Reshaping a minibinder for D,D-heptose 1,7-bisphosphate phosphatase

The starting design is a 69-residue minibinder that lays its beta sheet against a bacterial enzyme, D,D-heptose 1,7-bisphosphate phosphatase. All structures and binding outcomes here are computed, not measured, and may be mistaken.

Target sequence: MKVIFLDRDGVINRDRPDHVKAWSEFEFLPGSLEAIRLLSNNGYSIILITNQSAVNRRLITEKGLAIIHERMIRRIEETGGRIEAIYFCPHTPDQGCECRKPKPGLIYKAQADYKLDLSKTCMIGDSLKDIECGWKAGCGKTVLVRTGKGKKTEPLLQKDGPKPDFIADDLLAAGKWLLT

Starting design: MDEERARRLFARYIDEIRERAGDDLVSFEAEPTVDERGEEEFVFAITSTAPNGATAQQVRYVPPAELEA

Predicted complex (target, then binder):
Amino acid sequence: MKVIFLDRDGVINRDRPDHVKAWSEFEFLPGSLEAIRLLSNNGYSIILITNQSAVNRRLITEKGLAIIHERMIRRIEETGGRIEAIYFCPHTPDQGCECRKPKPGLIYKAQADYKLDLSKTCMIGDSLKDIECGWKAGCGKTVLVRTGKGKKTEPLLQKDGPKPDFIADDLLAAGKWLLT
Amino acid sequence: MDEERARRLFARYIDEIRERAGDDLVSFEAEPTVDERGEEEFVFAITSTAPNGATAQQVRYVPPAELEA
Repeated sequence: MKVIFLDRDGVINRDRPDHVKAWSEFEFLPGSLEAIRLLSNNGYSIILITNQSAVNRRLITEKGLAIIHERMIRRIEETGGRIEAIYFCPHTPDQGCECRKPKPGLIYKAQADYKLDLSKTCMIGDSLKDIECGWKAGCGKTVLVRTGKGKKTEPLLQKDGPKPDFIADDLLAAGKWLLT
Repeated sequence: MDEERARRLFARYIDEIRERAGDDLVSFEAEPTVDERGEEEFVFAITSTAPNGATAQQVRYVPPAELEA
């Protein structure tokens, strides 16, 4: 099973400072549907790895989040793509959990569920916490996209810290790079 | 539709997720909602939650016609 781990916000959909709280607030980024279709049709299983603190901030319920995710998946499937599963952390930073990125707990649960060799996986995200999460988990590759927070993240990459294997303008560019 | 009917419709799928999840807590819900045309539909969600709070979510859409079959 060839797996790509994706962040949701800033990678698939437009990042919102006030959180995505309903389907009406969810907007696919240009090229994201095409990228998911491309990767799905070229032997990858796509698993989402997302921090969703809006749940524990009481801005959305888990039920509301499920509705958003079903609508997103339906649109992805209509364009020929596929999402295998969605892993989320509902915690705020102050709650001290083990699953909120950059901690690798979401990836470890996916690893246990699907019995993955993480050295053969790739984590794609728009922020430092995504690159750190993939690195801490032992993902074979990490990719930073410049959508979402990615342009602000790129200058924050530390010389002696985890570095992405590629920096892409968007998810479609990342997908094309992975297929080369 | 109620949760019991949804459980029967997706029993095999729920069992596959339980096998995958091992000892993690598994739950499911069938959420009634409306589509863009105002027609009733259901969103079926199966979740598994590790002790550290990490949550896996699987979602499915079920049109009313399939539920009445």

The binder's third strand pairs with a target strand, its Thr55 and Gln57 making backbone hydrogen bonds to target Phe88 and Ile86. On one side, the sheet covers the target helix bearing Lys63, Ala66, Ile67, Glu70, Arg71 and Arg74. On the other, the binder meets target Lys109, Asp113 and Tyr114. Each design below makes one swap in the incumbent, the best binder so far, and is compared with it.

Q: Binder Glu31, in the first strand, forms a salt bridge with target Lys63. What happens to affinity when Glu31Trp is introduced?

A: Predicted affinity falls, and the starting design stays. Tryptophan trades the salt bridge for contact with target Ala66, Ile67 and Glu70. Binder Val59 and Tyr61 gain contacts while Arg20 and Val34 lose theirs, suggesting that the bulky ring disturbs the wider fit.

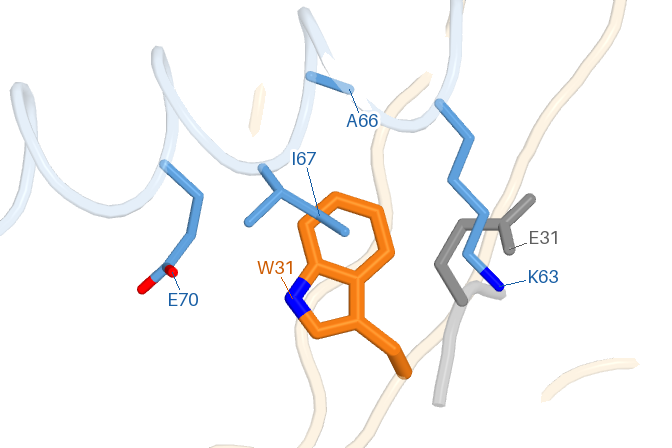
Glu31Trp, with the old side chain gray, the new one orange, and target Lys63, Ala66, Ile67 and Glu70 blue. Here and below, any dashes link polar atoms that lie close in one sampled model; the text goes by what most predictions agree on, which may be fewer bonds.

Q: Binder Gln58, in the third strand, touches target Ala85 and hydrogen-bonds to Tyr114 and the Glu84 backbone. Is Gln58Lys expected to keep, gain or lose binding?

A: It is likely to keep it, and the incumbent stands. Lysine replaces those contacts with a salt bridge to target Glu84, apparently an even exchange.

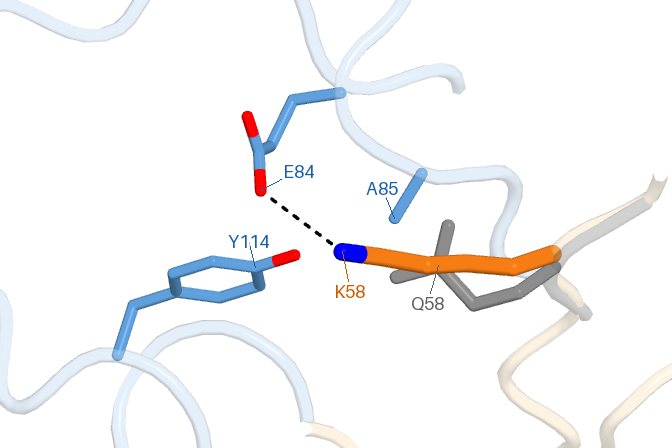
Gln58Lys beside target Glu84, Ala85 and Tyr114.

Q: Binder Thr55, in the third strand, rests against target Phe88 and pairs with its backbone. True or false: Thr55Val would boost affinity.

A: True, predicted affinity goes up, and this design becomes the incumbent. Valine keeps both interactions and also reaches target Pro90. Replacing a hydroxyl with a methyl probably suits that nonpolar patch while preserving the branched shape that strands favor. Nearby, binder Ala50 and Ala56 now touch target Lys109, and binder Asn52 leaves target Glu98 for the Gly105 backbone.

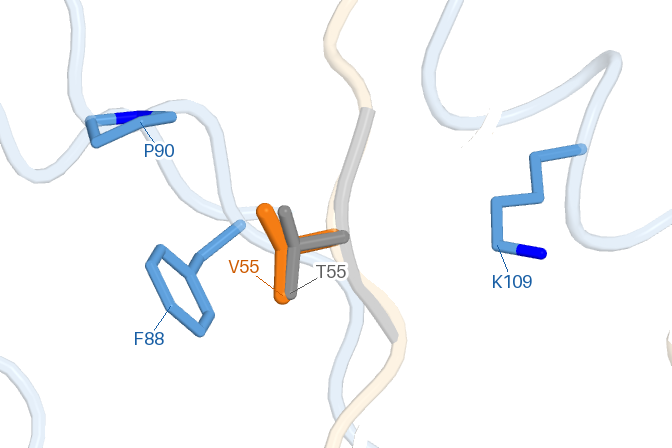
Thr55Val with target Phe88, Pro90 and Lys109.

Q: Binder Ala56, next along the strand, nestles against target Tyr87 and Lys109. With Ala56Ser, is binding tightened or loosened?

A: Greatly loosened, by the look of the model, so alanine stays. Serine retains only the Tyr87 contact, while binder Ser48 loses its hydrogen bond to target Lys109 and binder Arg20 leaves target Asp113 and Tyr114. A hydroxyl may be costly in a snug site that offers it no partner.

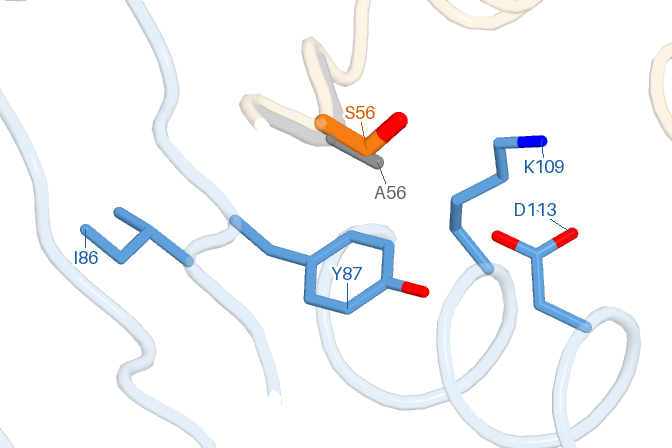
Ala56Ser among target Ile86, Tyr87, Lys109 and Asp113.

Q: Binder Asp24, in a loop, forms a salt bridge with target Lys109 but lies near the like-charged Asp113. Does Asp24Tyr reduce affinity?

A: Yes, it sharply reduces predicted affinity, and the swap is dropped. Tyrosine leans on target Lys109 without pairing with its charge. The salt bridge seems to outweigh any repulsion from Asp113.

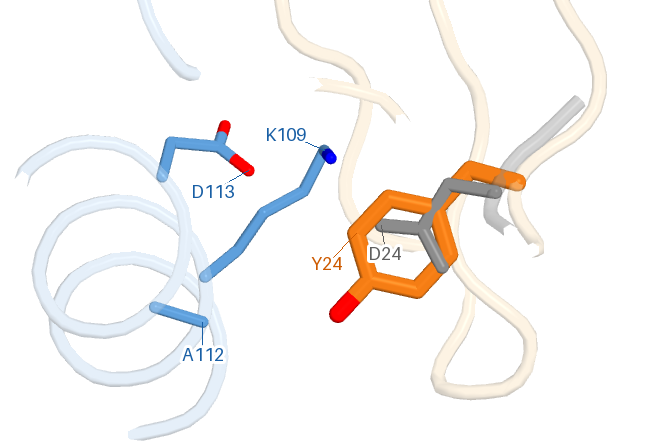
Asp24Tyr near target Lys109, Ala112 and Asp113.

Q: Binder Asp35, in the first strand, only grazes target Arg71 and Arg74. Is binding enhanced by Asp35Phe?

A: No, modelled binding is diminished, and the incumbent holds. Phenylalanine finds no lasting partner, and the binder shifts. Its Asp24 loses the bridge to target Lys109, and its Arg37 approaches the like-charged target Arg74. The aspartate may have helped orient the binder through attraction to the target's arginines.

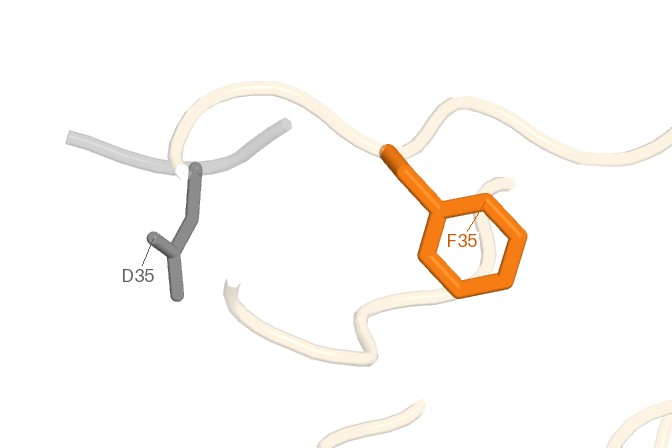
Asp35Phe, with the old binder laid onto the new pose and no target residue near enough to draw.

Q: Binder Asn52, in the loop before the third strand, hydrogen-bonds to the backbone of target Gly105. What happens to affinity with Asn52Phe?

A: Computed affinity falls steeply, so asparagine remains. The binder can no longer be placed reliably, which leaves its contacts unknown. Possibly the loop needs a small polar residue, since a phenyl ring is bulky and cannot make that hydrogen bond.

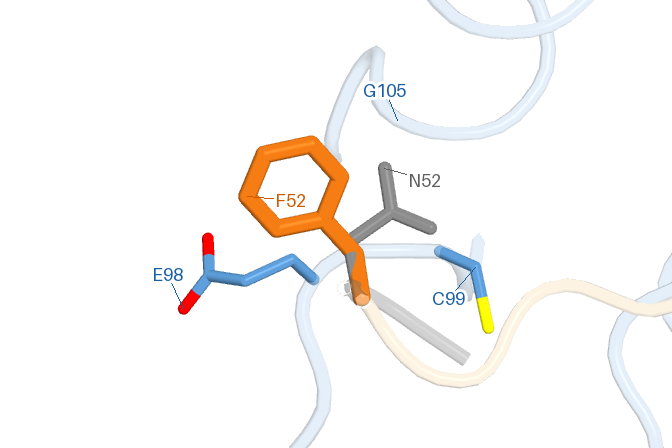
Asn52Phe with target Glu98, Cys99 and Gly105.

Q: In the incumbent, binder Glu31 touches target Ile67 as well as its salt-bridge partner, Lys63. Should Glu31Val keep, gain or lose binding?

A: It is predicted to gain binding, and it joins Thr55Val in the incumbent. Valine gives up the salt bridge but still touches both residues, and binder Thr33 now meets target Ile67 too. Given the tryptophan result, the benefit probably comes from being compact and suited to a strand as well as nonpolar.

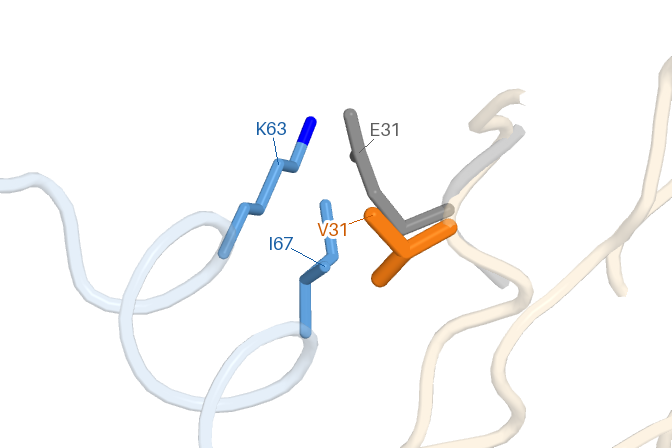
Glu31Val facing target Lys63 and Ile67.

Q: Binder Gln58 still contacts target Glu84, Ala85 and Tyr114. True or false: Gln58Pro would boost affinity.

A: False; predicted affinity goes far down, and the swap is discarded. No dependable bound arrangement emerges. Lysine is tolerated here, so the likely trouble is the backbone: proline lacks an amide hydrogen and could distort the strand that pairs with the target.

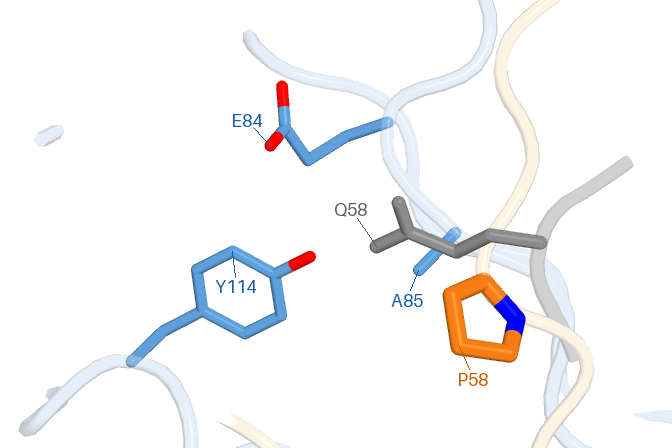
Gln58Pro beside target Glu84, Ala85 and Tyr114.

Q: Binder Glu36 sits in a loop with no persistent target contact. With Glu36Asp, is binding tightened or loosened?

A: Seemingly neither, in the prediction, and the incumbent is unchanged. Aspartate also stays free of the target, so shortening the side chain while keeping its charge probably matters little.

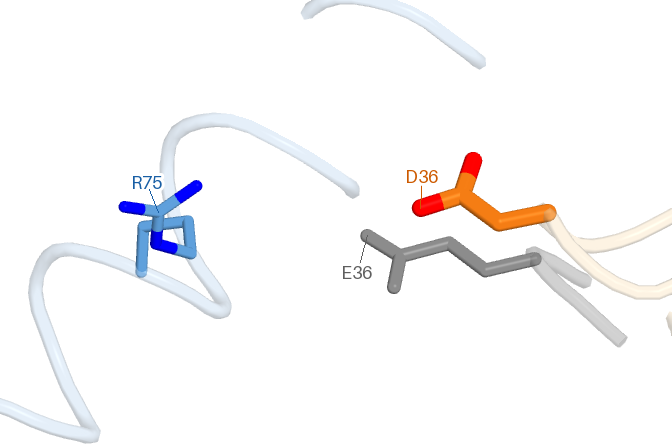
Glu36Asp with target Arg75.

Q: Binder Ala50, in the second strand, lies against target Lys109. Does Ala50Glu reduce affinity?

A: Yes, computed affinity drops a long way, and alanine is kept. Glutamate does form a salt bridge with target Lys109, but binder Asp24 and Ser48 lose their bonds to that lysine. The longer side chain appears to disrupt an existing arrangement.

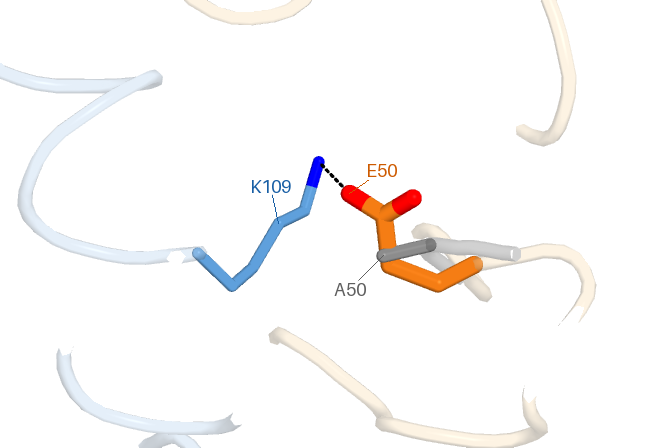
Ala50Glu next to target Lys109.

Q: Binder Val34, in the first strand, hydrogen-bonds through its backbone to target Arg71. Is binding enhanced by Val34Ala?

A: No, predicted binding is essentially unaltered, and valine stays. Alanine makes the same backbone bond, which probably explains why trimming the side chain has little effect.

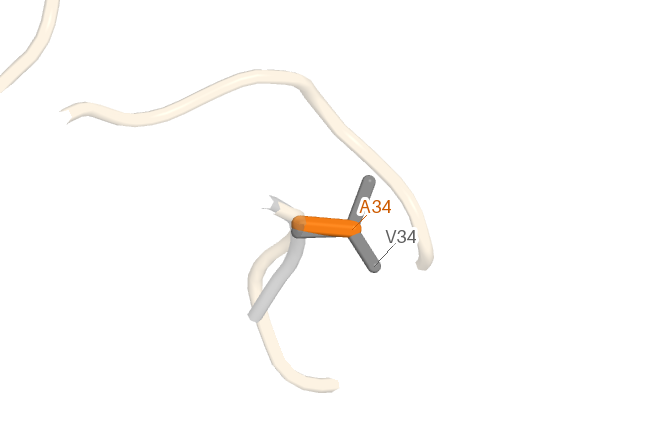
Val34Ala, with no target residue close enough to show.

Q: Binder Gln57 pairs with the backbone of target Ile86, hydrogen-bonds to His69 and touches Ala66 and Phe88. What happens to affinity when Gln57His is introduced?

A: Modelled affinity falls heavily, and the incumbent remains. Histidine keeps these interactions and adds target Leu65, while binder Ala56 loses touch with target Lys109. The contacts do not explain so large a loss, though a rigid ring may fit less comfortably than glutamine.

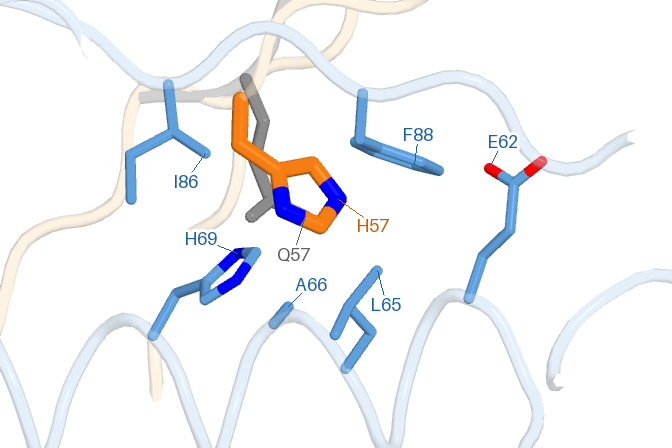
Gln57His among target Leu65, Ala66, His69, Ile86 and Phe88.

Q: Binder Ala50 still rests on target Lys109. Is the uncharged Ala50Gln variant expected to keep, gain or lose binding?

A: It is expected to lose a great deal and is set aside. Glutamine still touches Lys109, but binder Asn52 loses its bond to target Gly105, and binder Ala54 moves from target Leu106 to Cys99. Since glutamate also fares badly, size is a likelier cause than charge.

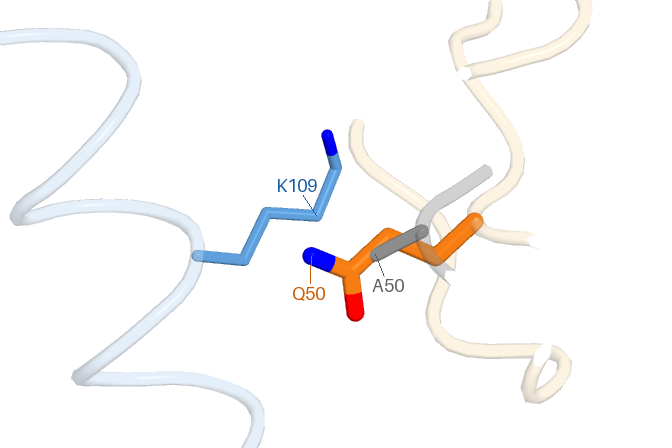
Ala50Gln next to target Lys109.

Q: Binder Ala21, in the first helix, just brushes target Asp113. True or false: Ala21Asp would boost affinity.

A: False; computed affinity goes down, and the swap is not kept. The aspartate makes no stable contact, binder Arg20 leaves target Tyr114, and binder Asp24 loses its bridge to target Lys109. Repulsion from target Asp113 may push this region away.

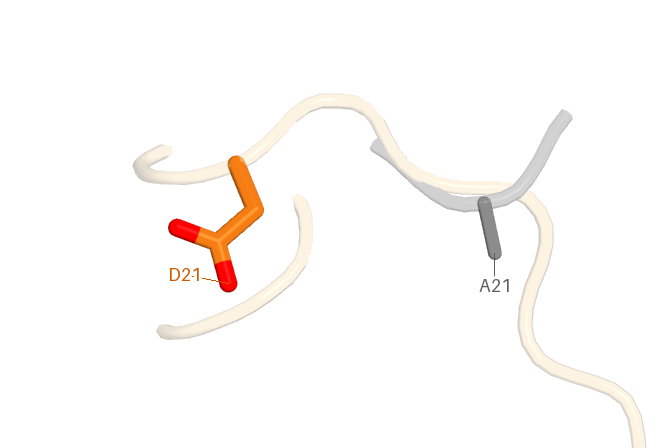
Ala21Asp, with the old binder overlaid on the new pose and no target residue within drawing range.

Q: Binder Glu29, in the first strand, has only slight contact with target Lys63 in the incumbent. With Glu29Pro, is binding tightened or loosened?

A: Much loosened, according to the prediction, so glutamate stays. Proline skims Lys63 just as lightly, so the contacts offer no explanation. It may instead disrupt the binder's own sheet.

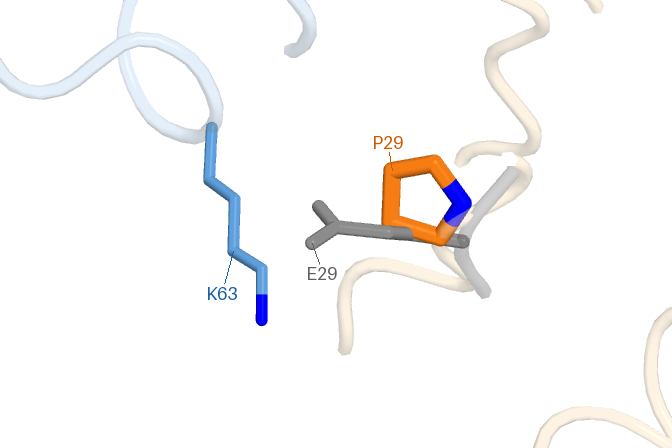
Glu29Pro near target Lys63.

Q: Binder Val43, in the second strand, sits against target Ala66, Ile67 and Glu70. Does Val43Phe reduce affinity?

A: Yes, it reduces predicted affinity, and the incumbent stands. Phenylalanine meets the same residues, but binder Thr33 parts from target Ile67 and binder Val59 from target His69. The ring probably props the sheet away from the helix.

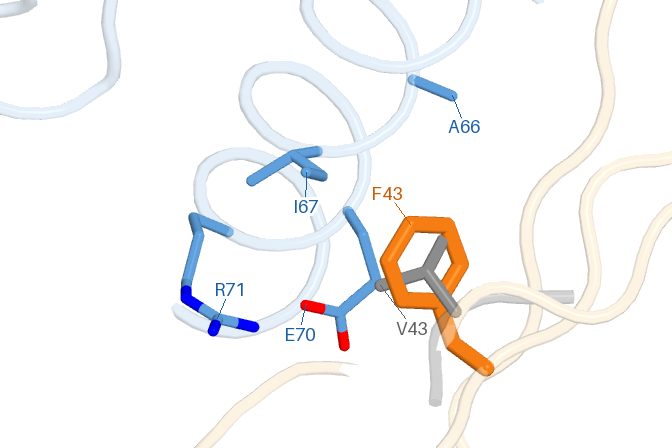
Val43Phe facing target Ala66, Ile67, Glu70 and Arg71.

Q: Binder Ala30, in the first strand, makes no consistent contact with the target. Is binding enhanced by Ala30Leu?

A: Yes, predicted binding is enhanced, and this design becomes the incumbent. Leucine does not engage the target either, and binder Gln58 loses its hydrogen bond to target Tyr114, so the contacts do not account for the gain. Better packing within the binder is one possibility.

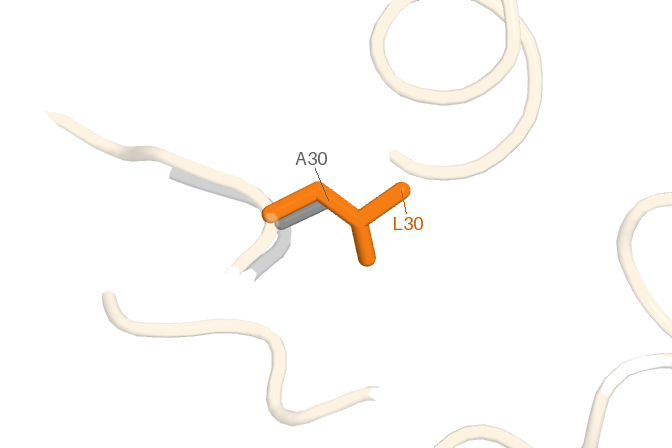
Ala30Leu, with no target residue near enough to appear.

The best design overall carries Ala30Leu, Glu31Val and Thr55Val. It is predicted to bind far better than the starting design, and its interface is modelled with confidence.

Final design: MDEERARRLFARYIDEIRERAGDDLVSFELVPTVDERGEEEFVFAITSTAPNGAVAQQVRYVPPAELEA

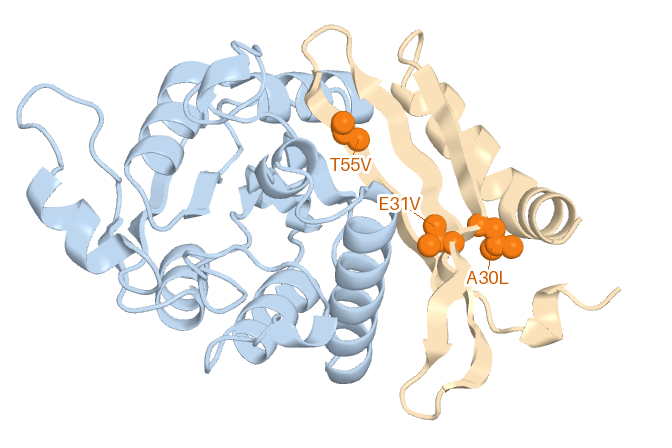
The final complex, with the target pale blue, the binder pale orange, and side chains that differ from the start as orange spheres.

Q: What does this target want from a binder?

A: The predictions favor an undistorted strand pairing with target Ile86 and Phe88. Along that binder strand, they prefer nonpolar valine at 55, small alanine at 56 and glutamine at 57, while 58 accepts glutamine or lysine. Against the target helix around Ala66 and Ile67, they favor compact nonpolar side chains, with valine preferred to the aromatics tried at binder positions 31 and 43. Binder Glu41, Val59 and Tyr61 also contact this helix, though no swap tests them.

Around target Lys109, the predictions favor preserving the binder's acidic Asp24, small Ala50 and hydrogen-bonding Asn52, with the untested Ser48 alongside. Leucine is preferred at binder position 30, possibly for the sake of the fold. They weigh against proline in the binder's strands, bulky rings at close contacts, a hydroxyl at binder position 56, added negative charge near target Asp113, and longer side chains that unsettle the partners of target Lys109.